The target is a Peptidase S24/S26A/S26B/S26C domain-containing protein from Pseudomonadota: MLNIIKVQGNSMLPELTHGDFVVVSKLYRTLNVGDMVVAEHSTYACIIKRITQISKVKGLLLSGDNKSSISSHQIGWVSKDDIWGKVRLKVKS

The starting antibody Fv, with heavy (HC) and light (LC) chains each numbered sequentially: VH: QVQLVQSGSELKKPGASVKVSCKASGYTSAVSSMNWVRQAPGQGLEWMGWIRLFTRKPTYAQGFTGRFVFSLDTSVSTAYLQISSLKAEDTAVYYCARQDFPLDGDEPGPRNLDVWGQGTTVTVSS VL: DIQMTQSPSTLSASVGDRVTITCRASQSIENLLAWYQQKPGKAPKLLIYKADNLASGVPSRFSGSGSGTEFTLTISSLQPDDFATYYCQQTLNRLWTFGQGTKLEIK

Co-folded model of the target and the binder:
Amino acid sequence: MLNIIKVQGNSMLPELTHGDFVVVSKLYRTLNVGDMVVAEHSTYACIIKRITQISKVKGLLLSGDNKSSISSHQIGWVSKDDIWGKVRLKVKS
Amino acid sequence: QVQLVQSGSELKKPGASVKVSCKASGYTSAVSSMNWVRQAPGQGLEWMGWIRLFTRKPTYAQGFTGRFVFSLDTSVSTAYLQISSLKAEDTAVYYCARQDFPLDGDEPGPRNLDVWGQGTTVTVSS
Amino acid sequence: DIQMTQSPSTLSASVGDRVTITCRASQSIENLLAWYQQKPGKAPKLLIYKADNLASGVPSRFSGSGSGTEFTLTISSLQPDDFATYYCQQTLNRLWTFGQGTKLEIK
Repeated sequence: MLNIIKVQGNSMLPELTHGDFVVVSKLYRTLNVGDMVVAEHSTYACIIKRITQISKVKGLLLSGDNKSSISSHQIGWVSKDDIWGKVRLKVKS
Repeated sequence: QVQLVQSGSELKKPGASVKVSCKASGYTSAVSSMNWVRQAPGQGLEWMGWIRLFTRKPTYAQGFTGRFVFSLDTSVSTAYLQISSLKAEDTAVYYCARQDFPLDGDEPGPRNLDVWGQGTTVTVSS
Repeated sequence: DIQMTQSPSTLSASVGDRVTITCRASQSIENLLAWYQQKPGKAPKLLIYKADNLASGVPSRFSGSGSGTEFTLTISSLQPDDFATYYCQQTLNRLWTFGQGTKLEIK
């Protein structure tokens, strides 16, 4: 199942800018380092970030591509159950 | 602007079923959740649970895990609340309400209900 | 379950008054508290999120404060449009709860 979602903010600069759209799929076999994902977060609500580390015990570490984005330390470990989907395509506005 | 339009009032007898619809108009992000909130006459708001639009997975509040079913028909942008085996104490206004998240997450995000339907009155009497 | 208790249950006030409504959580909910306004026959309207952030279009006379277990909603100078029922809501986890409501009546 594919969904189109509007990006608000610049955490994934330079690849995505505010107002861009992404195509997100919940149909994936694996999550890998370097994948761009959409996830639910207890503090930051809904985030789009890149997987930087995977732990079977702790879950996923995520970061924005933009240097000024919140850090993996601020985000903390994210459970695989909170991953809403993998970004497949970007659509520039 | 997103609007939520609910189906009309229902008058039912005990033991019957009712299905309340909540249609979204305007642009709605797929990362949203649709929430259901009950308000009995003269009473406060009671959160019943939610269904995530993207995963279609419902979560029910305690006390709503039996006779209450949330569902979606994404082909018509509509969420449903079905109540089976209706009881007199099910008499209430039922609201749908959207929780929408800006997709970036560099600021602590709202966890709140920012768009509400107009409410559907369900009356259960013999 | 996290119980939310509001006080007072009913408050009478005059236009121009400063009013304060309180909300107490049975355990810490950090700053994950929202305030809603509801007028008779209408759906609730979001006023405040994350304890002290004004929702879009909400007049600046509304403010929120608090963290942990104690929260307040303040209206600095009450207007005729503010007579309504106010609800707090905790949003810490997936089992959200509302307070019982505070009815603000014209004196």

All structures and binding outcomes here are computed predictions, not measurements.

Does pairing HC Pro102Gly with HC Leu103Asp reduce binding to the target?

Prediction: Yes, sharply. In the starting design, our baseline, HC Pro102 rests against target Gln8, while HC Leu103 nestles among target Ile5, Val38, Cys46, Ile47 and Ile48. The new design cannot be placed reliably. Burying a charge in that hydrophobic pocket is probably costly, and glycine may also loosen this loop, CDR-H3.

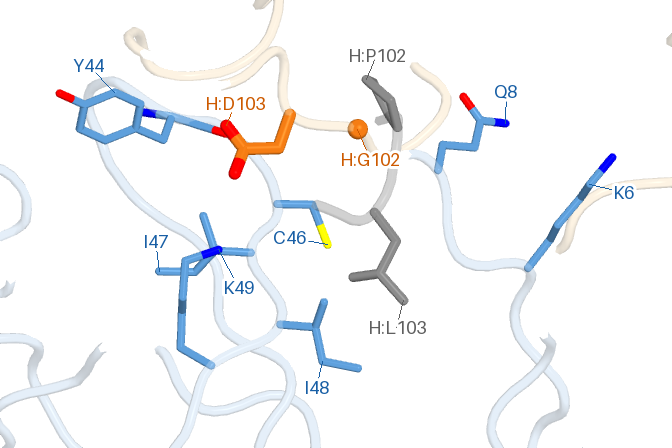
HC Leu103Asp and Pro102Gly overlaid on the baseline pose near target Gln8, Cys46 and Ile48, with old side chains gray, new ones orange and target residues blue. Throughout, dashed lines are the polar contacts of just the one model drawn; the text counts only contacts that most of the models share.

What's the binding outcome of HC Leu103Ser with LC Lys50Gln?

Prediction: A reduction. LC Lys50 has no stable contact to lose, so suspicion falls on the serine, which seems too small and polar for leucine's pocket. The pose is too uncertain to confirm this.

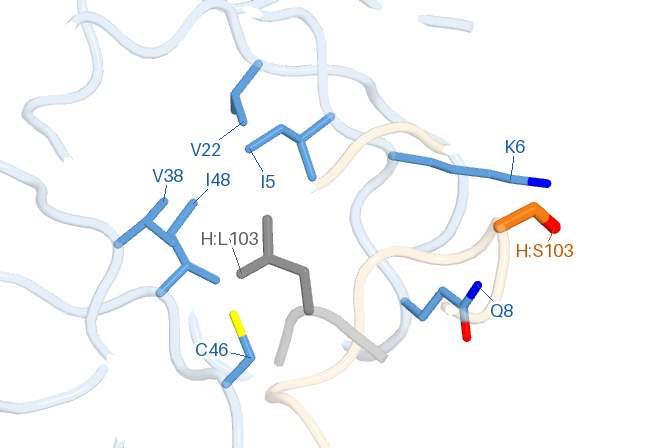
HC Leu103Ser overlaid on the baseline pose near target Ile5, Val38 and Ile48.

Do HC Phe54Leu and HC Asp104Glu strengthen the antibody's hold on the target?

Prediction: No, binding gets weaker. HC Phe54, in CDR-H2, lies against target Asn3, Lys26 and Trp84. HC Asp104 hydrogen-bonds to target Asn10 and Ser11 and forms a salt bridge with Lys49. Glutamate keeps the charge but may overreach that network, though no dependable pose emerges.

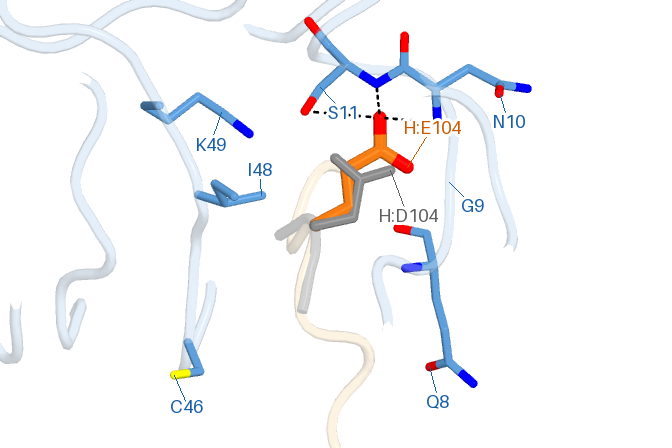
HC Asp104Glu beside target Asn10, Ser11 and Lys49.

Do HC Ser32Phe and HC Pro108Phe reduce binding?

Prediction: Yes, they reduce it. HC Ser32 makes no lasting contact, whereas HC Pro108 leans on target Thr43 and Tyr44. The new placement is uncertain, but two bulky rings could distort the antibody's loops.

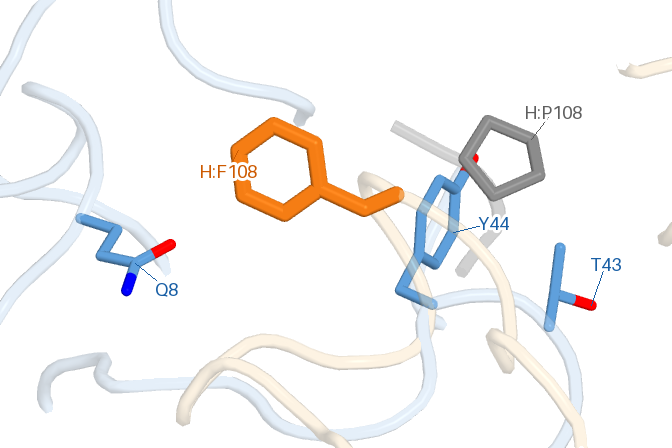
HC Pro108Phe overlaid on the baseline pose near target Thr43 and Tyr44.

What happens to binding with HC Arg52Lys and HC Arg56Pro?

Prediction: A reduction. HC Arg52 forms a salt bridge with target Glu40, while HC Arg56 has no regular partner. Without a trustworthy pose, we can only suppose that lysine reaches the acid less well or that proline bends CDR-H2.

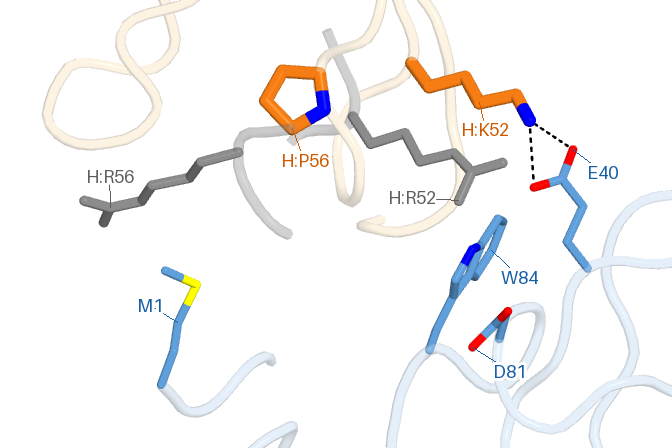
HC Arg52Lys and Arg56Pro near target Met1, Glu40 and Trp84.

Do HC Pro102Thr and HC Asp106Tyr tighten the antibody's hold?

Prediction: No, binding weakens. HC Asp106 pairs with target Lys49, hydrogen-bonds to Ser69 and touches Ile70. Tyrosine gives up the charge, a plausible cost, although threonine beside target Gln8 may contribute. This design also lacks a reliable placement.

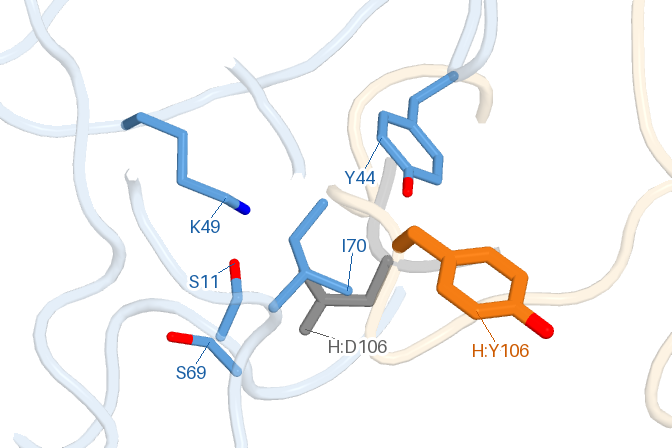
HC Asp106Tyr beside target Lys49, Ser69 and Ile70.

Does combining HC Phe101Gln with LC Arg94Leu reduce binding?

Prediction: No, binding holds. HC Phe101 rests on target Ala45, whereas glutamine only grazes Ala45 and Cys46, and HC Gly105 loses its backbone hydrogen bond. Neither residue at LC 94 engages the target consistently. The ring seems dispensable here, but with no gain, the baseline stays.

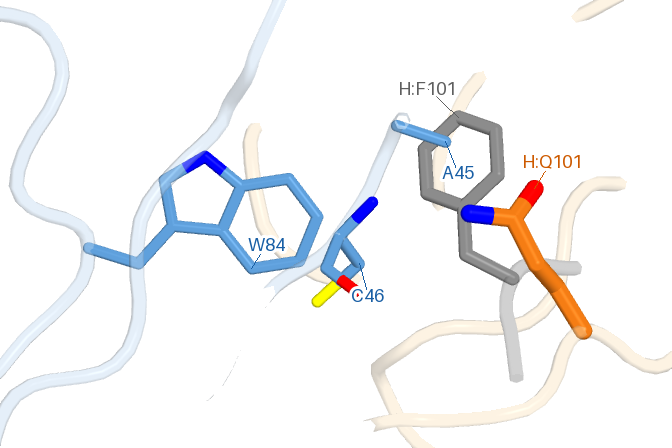
HC Phe101Gln near target Ala45 and Cys46.

What's the binding outcome of HC Gly105Ser with HC Asp106Glu?

Prediction: An improvement. Glutamate keeps the salt bridge to target Lys49 and trades a hydrogen bond with Ser69 for one with the Ile70 backbone. Serine loses glycine's backbone bond to target Cys46 and just brushes Gln8. The longer acid may fit better, though the replacements are not tested apart. Both enter the baseline.

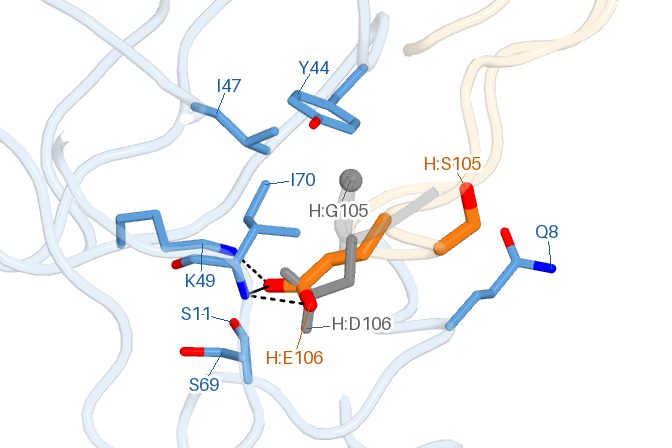
HC Asp106Glu and Gly105Ser near target Gln8, Lys49 and Ile70.

Do HC Phe54Val and HC Gly109Ala strengthen the antibody's grip?

Prediction: Yes, they strengthen binding. Valine keeps only target Trp84 of phenylalanine's three partners, and nearby HC Arg52 gains a salt bridge to target Asp82. Alanine forms a backbone hydrogen bond with target Thr43, which the baseline's glycine hardly reaches. Either change could be responsible, and both are carried forward.

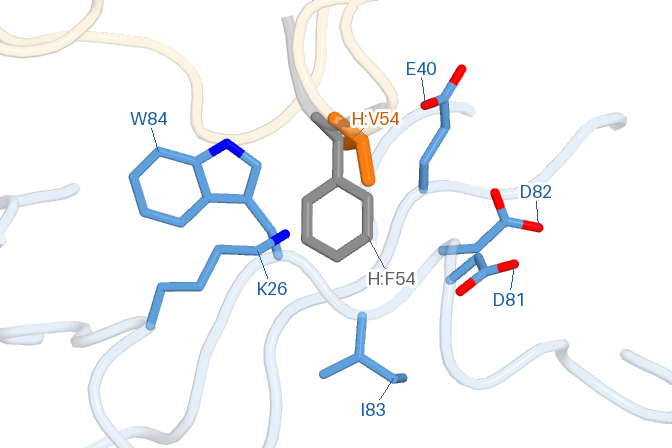
HC Phe54Val near target Lys26, Asp82 and Trp84, with the earlier antibody overlaid on the new pose.

Do HC Tyr27Ile and HC Glu107Phe reduce binding?

Prediction: Yes, greatly. HC Tyr27, in CDR-H1, lies against target Lys6, and isoleucine loses that contact. HC 107 only skims target Thr43 and Tyr44 before and after, but HC Asp104 loses its bond to target Asn10. These modest losses may not explain the whole drop.

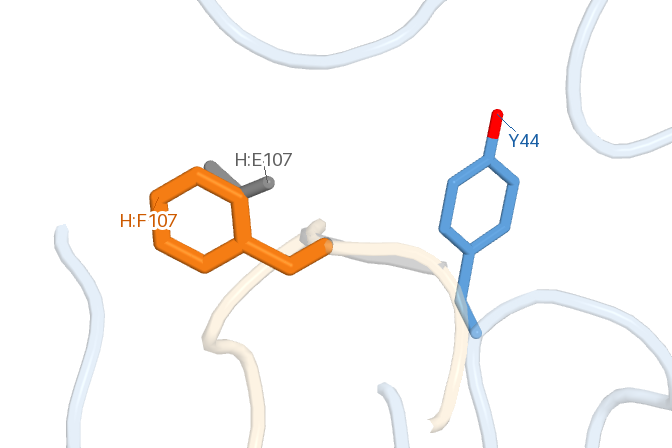
HC Glu107Phe beside target Tyr44.

How does binding fare with HC Val54Phe and HC Glu106Pro?

Prediction: A reduction. The pose shifts, and phenylalanine regains target Asn3 and Lys26. Proline, however, forfeits the salt bridge to target Lys49 and the hydrogen bond to Ile70, while HC Arg52 loses target Asp82. The restored packing apparently cannot repay those polar losses.

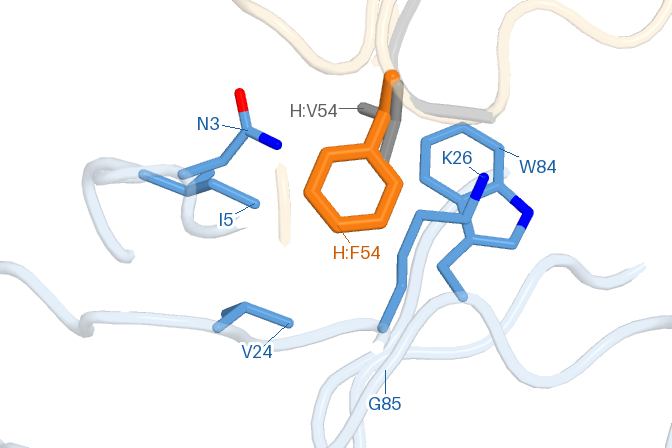
HC Val54Phe near target Asn3, Lys26 and Trp84, with the baseline overlaid on the new pose.

Do HC Tyr27His and HC Leu103Trp strengthen the hold on the target?

Prediction: No, binding gets much weaker. Histidine loses target Lys6. Tryptophan reaches target Trp84 but gives up Val7, Ile47 and Ile48, and neighboring HC Asp104 loses its bonds to the target backbone at Asn10 and Ser11. The ring is probably too large to sit as leucine does.

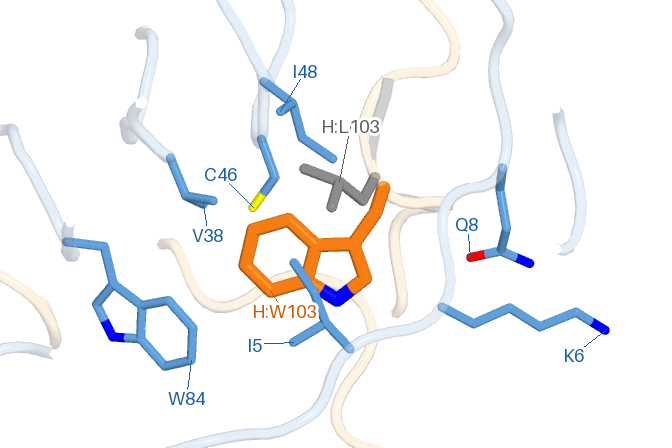
HC Leu103Trp among target Ile5, Val38, Cys46 and Trp84.

Do HC Pro102Lys and HC Pro110Asp reduce binding?

Prediction: No, they increase it greatly. Lysine lies against target Gln8 as proline does, and HC 110 still has no consistent partner. The pose shifts, bringing HC Arg52 and Thr55 onto target Trp84 and HC Val54 onto target Asn3. Contacts at the replaced positions do not explain the gain; perhaps CDR-H3 settles differently. This design becomes the baseline.

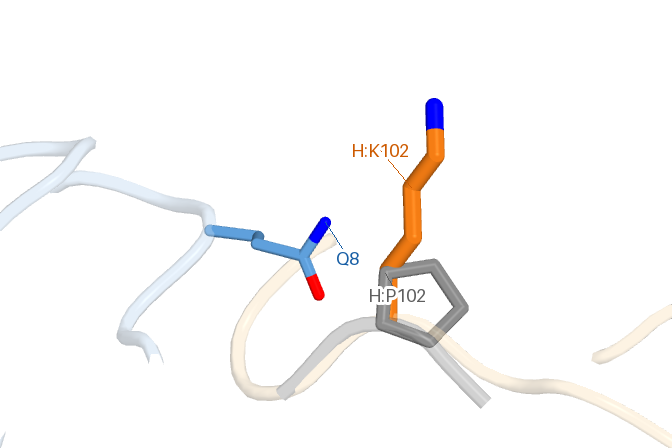
HC Pro102Lys beside target Gln8.

What's the binding outcome of HC Val54Arg with HC Leu103Gln?

Prediction: A large reduction. Arginine gains salt bridges to target Glu40 and Asp82. Glutamine hydrogen-bonds to the target Lys6 backbone but loses Val38, Ile47 and Ile48. New polar bonds seem a poor exchange for a well-filled hydrophobic pocket.

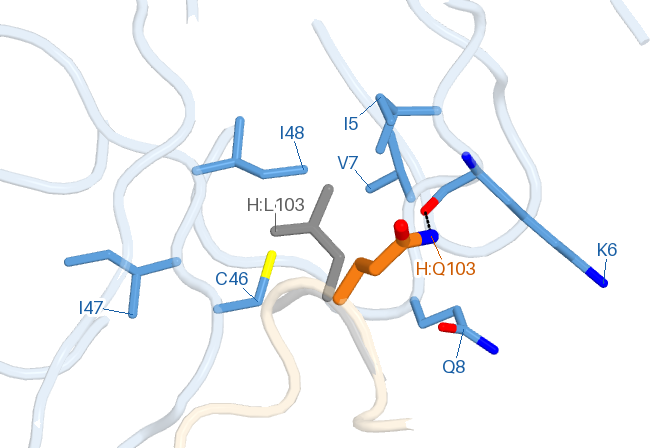
HC Leu103Gln among target Ile5, Lys6, Cys46 and Ile48.

Do HC Val54Thr and HC Leu103Gly give the antibody a firmer hold?

Prediction: No, binding is far weaker. Threonine adds a hydrogen bond to target Glu40 and keeps Trp84. Glycine bonds to the target backbone at Lys6 and Gln8 but loses all of leucine's packing. The emptied pocket is the likelier cause.

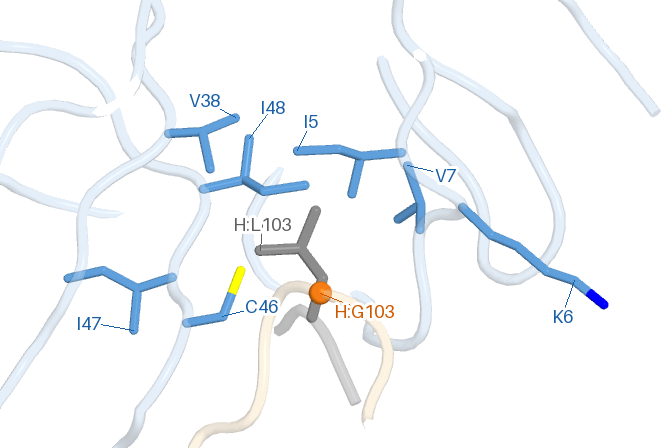
HC Leu103Gly near target Ile5, Val38, Ile47 and Ile48.

Do HC Phe101Ile and HC Ala109Ser reduce binding?

Prediction: Yes, steeply. Isoleucine still touches target Ala45, and serine keeps the backbone bond to target Thr43 while losing alanine's contact with Tyr44. A hydroxyl may suit that spot poorly, but such small contact changes leave the size of the drop unexplained.

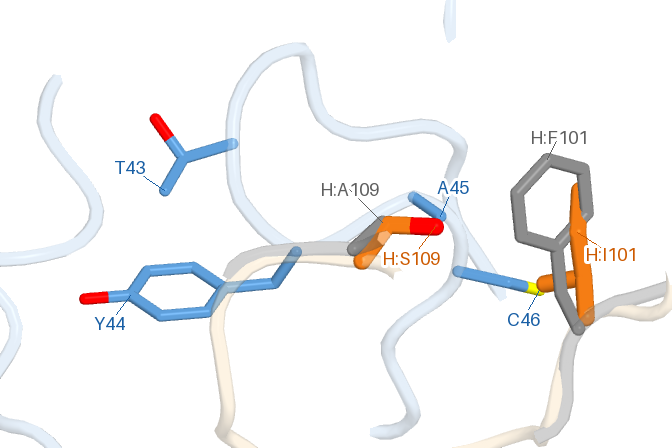
HC Ala109Ser and Phe101Ile beside target Thr43, Tyr44 and Ala45.

What happens to binding with HC Arg56His and HC Asp104Asn?

Prediction: A large reduction. Histidine loses the contact arginine now makes with target Met1. Asparagine hydrogen-bonds to target Ser11 and Lys49, but the salt bridge and the bonds to the Asn10 and Ser11 backbone disappear. Since its size is nearly unchanged, the missing charge probably matters.

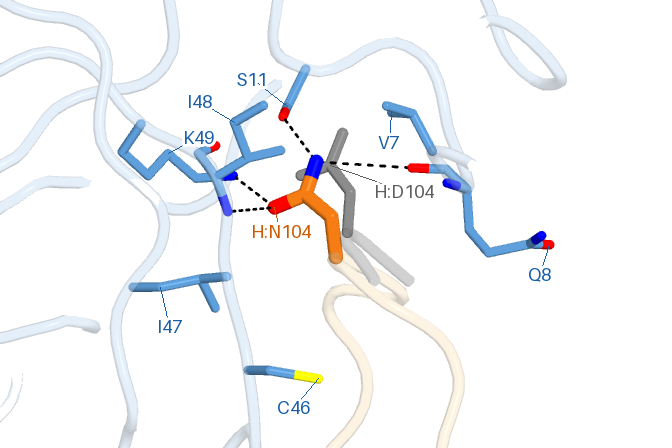
HC Asp104Asn among target Gln8, Ser11, Ile48 and Lys49.

Do HC Arg52Ser and HC Glu106Asp strengthen the antibody's hold?

Prediction: No, binding gets much weaker. Serine loses the salt bridge to target Glu40 and the packing against Trp84. Aspartate retains target Lys49 and Ile70 but loses Ser69. Removing arginine looks the greater sacrifice, though both replacements may contribute.

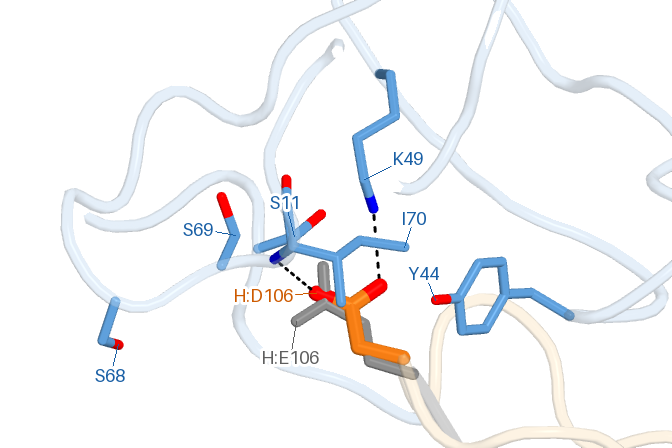
HC Glu106Asp beside target Lys49, Ser69 and Ile70.

The best design overall, predicted to bind far better than the start, carries HC Phe54Val, Pro102Lys, Gly105Ser, Asp106Glu, Gly109Ala and Pro110Asp: VH: QVQLVQSGSELKKPGASVKVSCKASGYTSAVSSMNWVRQAPGQGLEWMGWIRLVTRKPTYAQGFTGRFVFSLDTSVSTAYLQISSLKAEDTAVYYCARQDFKLDSEEPADRNLDVWGQGTTVTVSS VL: DIQMTQSPSTLSASVGDRVTITCRASQSIENLLAWYQQKPGKAPKLLIYKADNLASGVPSRFSGSGSGTEFTLTISSLQPDDFATYYCQQTLNRLWTFGQGTKLEIK

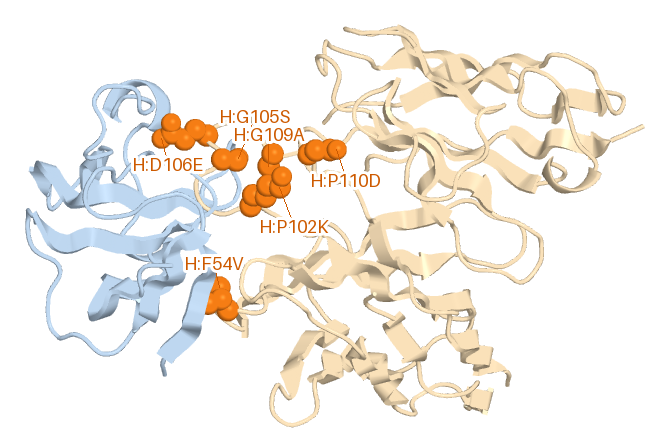
The final complex, with the target pale blue, the antibody pale orange and side chains that differ from the start as orange spheres.

So what does this target want? Replacements come in pairs, so individual preferences are inferred, but the predictions favor an interface centered on CDR-H3. They favor leucine at HC 103 for the pocket around target Ile5, Val38 and Ile48, with aspartate at HC 104 and glutamate at HC 106 sharing target Lys49.

Around that core, they favor HC Arg52 against target Glu40 and Trp84, a compact HC Val54 beside it, and HC Ala109 along target Thr43 to Ala45. HC Lys102 and Asp110 are favored as a pair. They disfavor charged, polar, tiny or oversized residues at HC 103, loss of either acid at HC 104 or 106, and extra polar bonds bought at the expense of the pocket.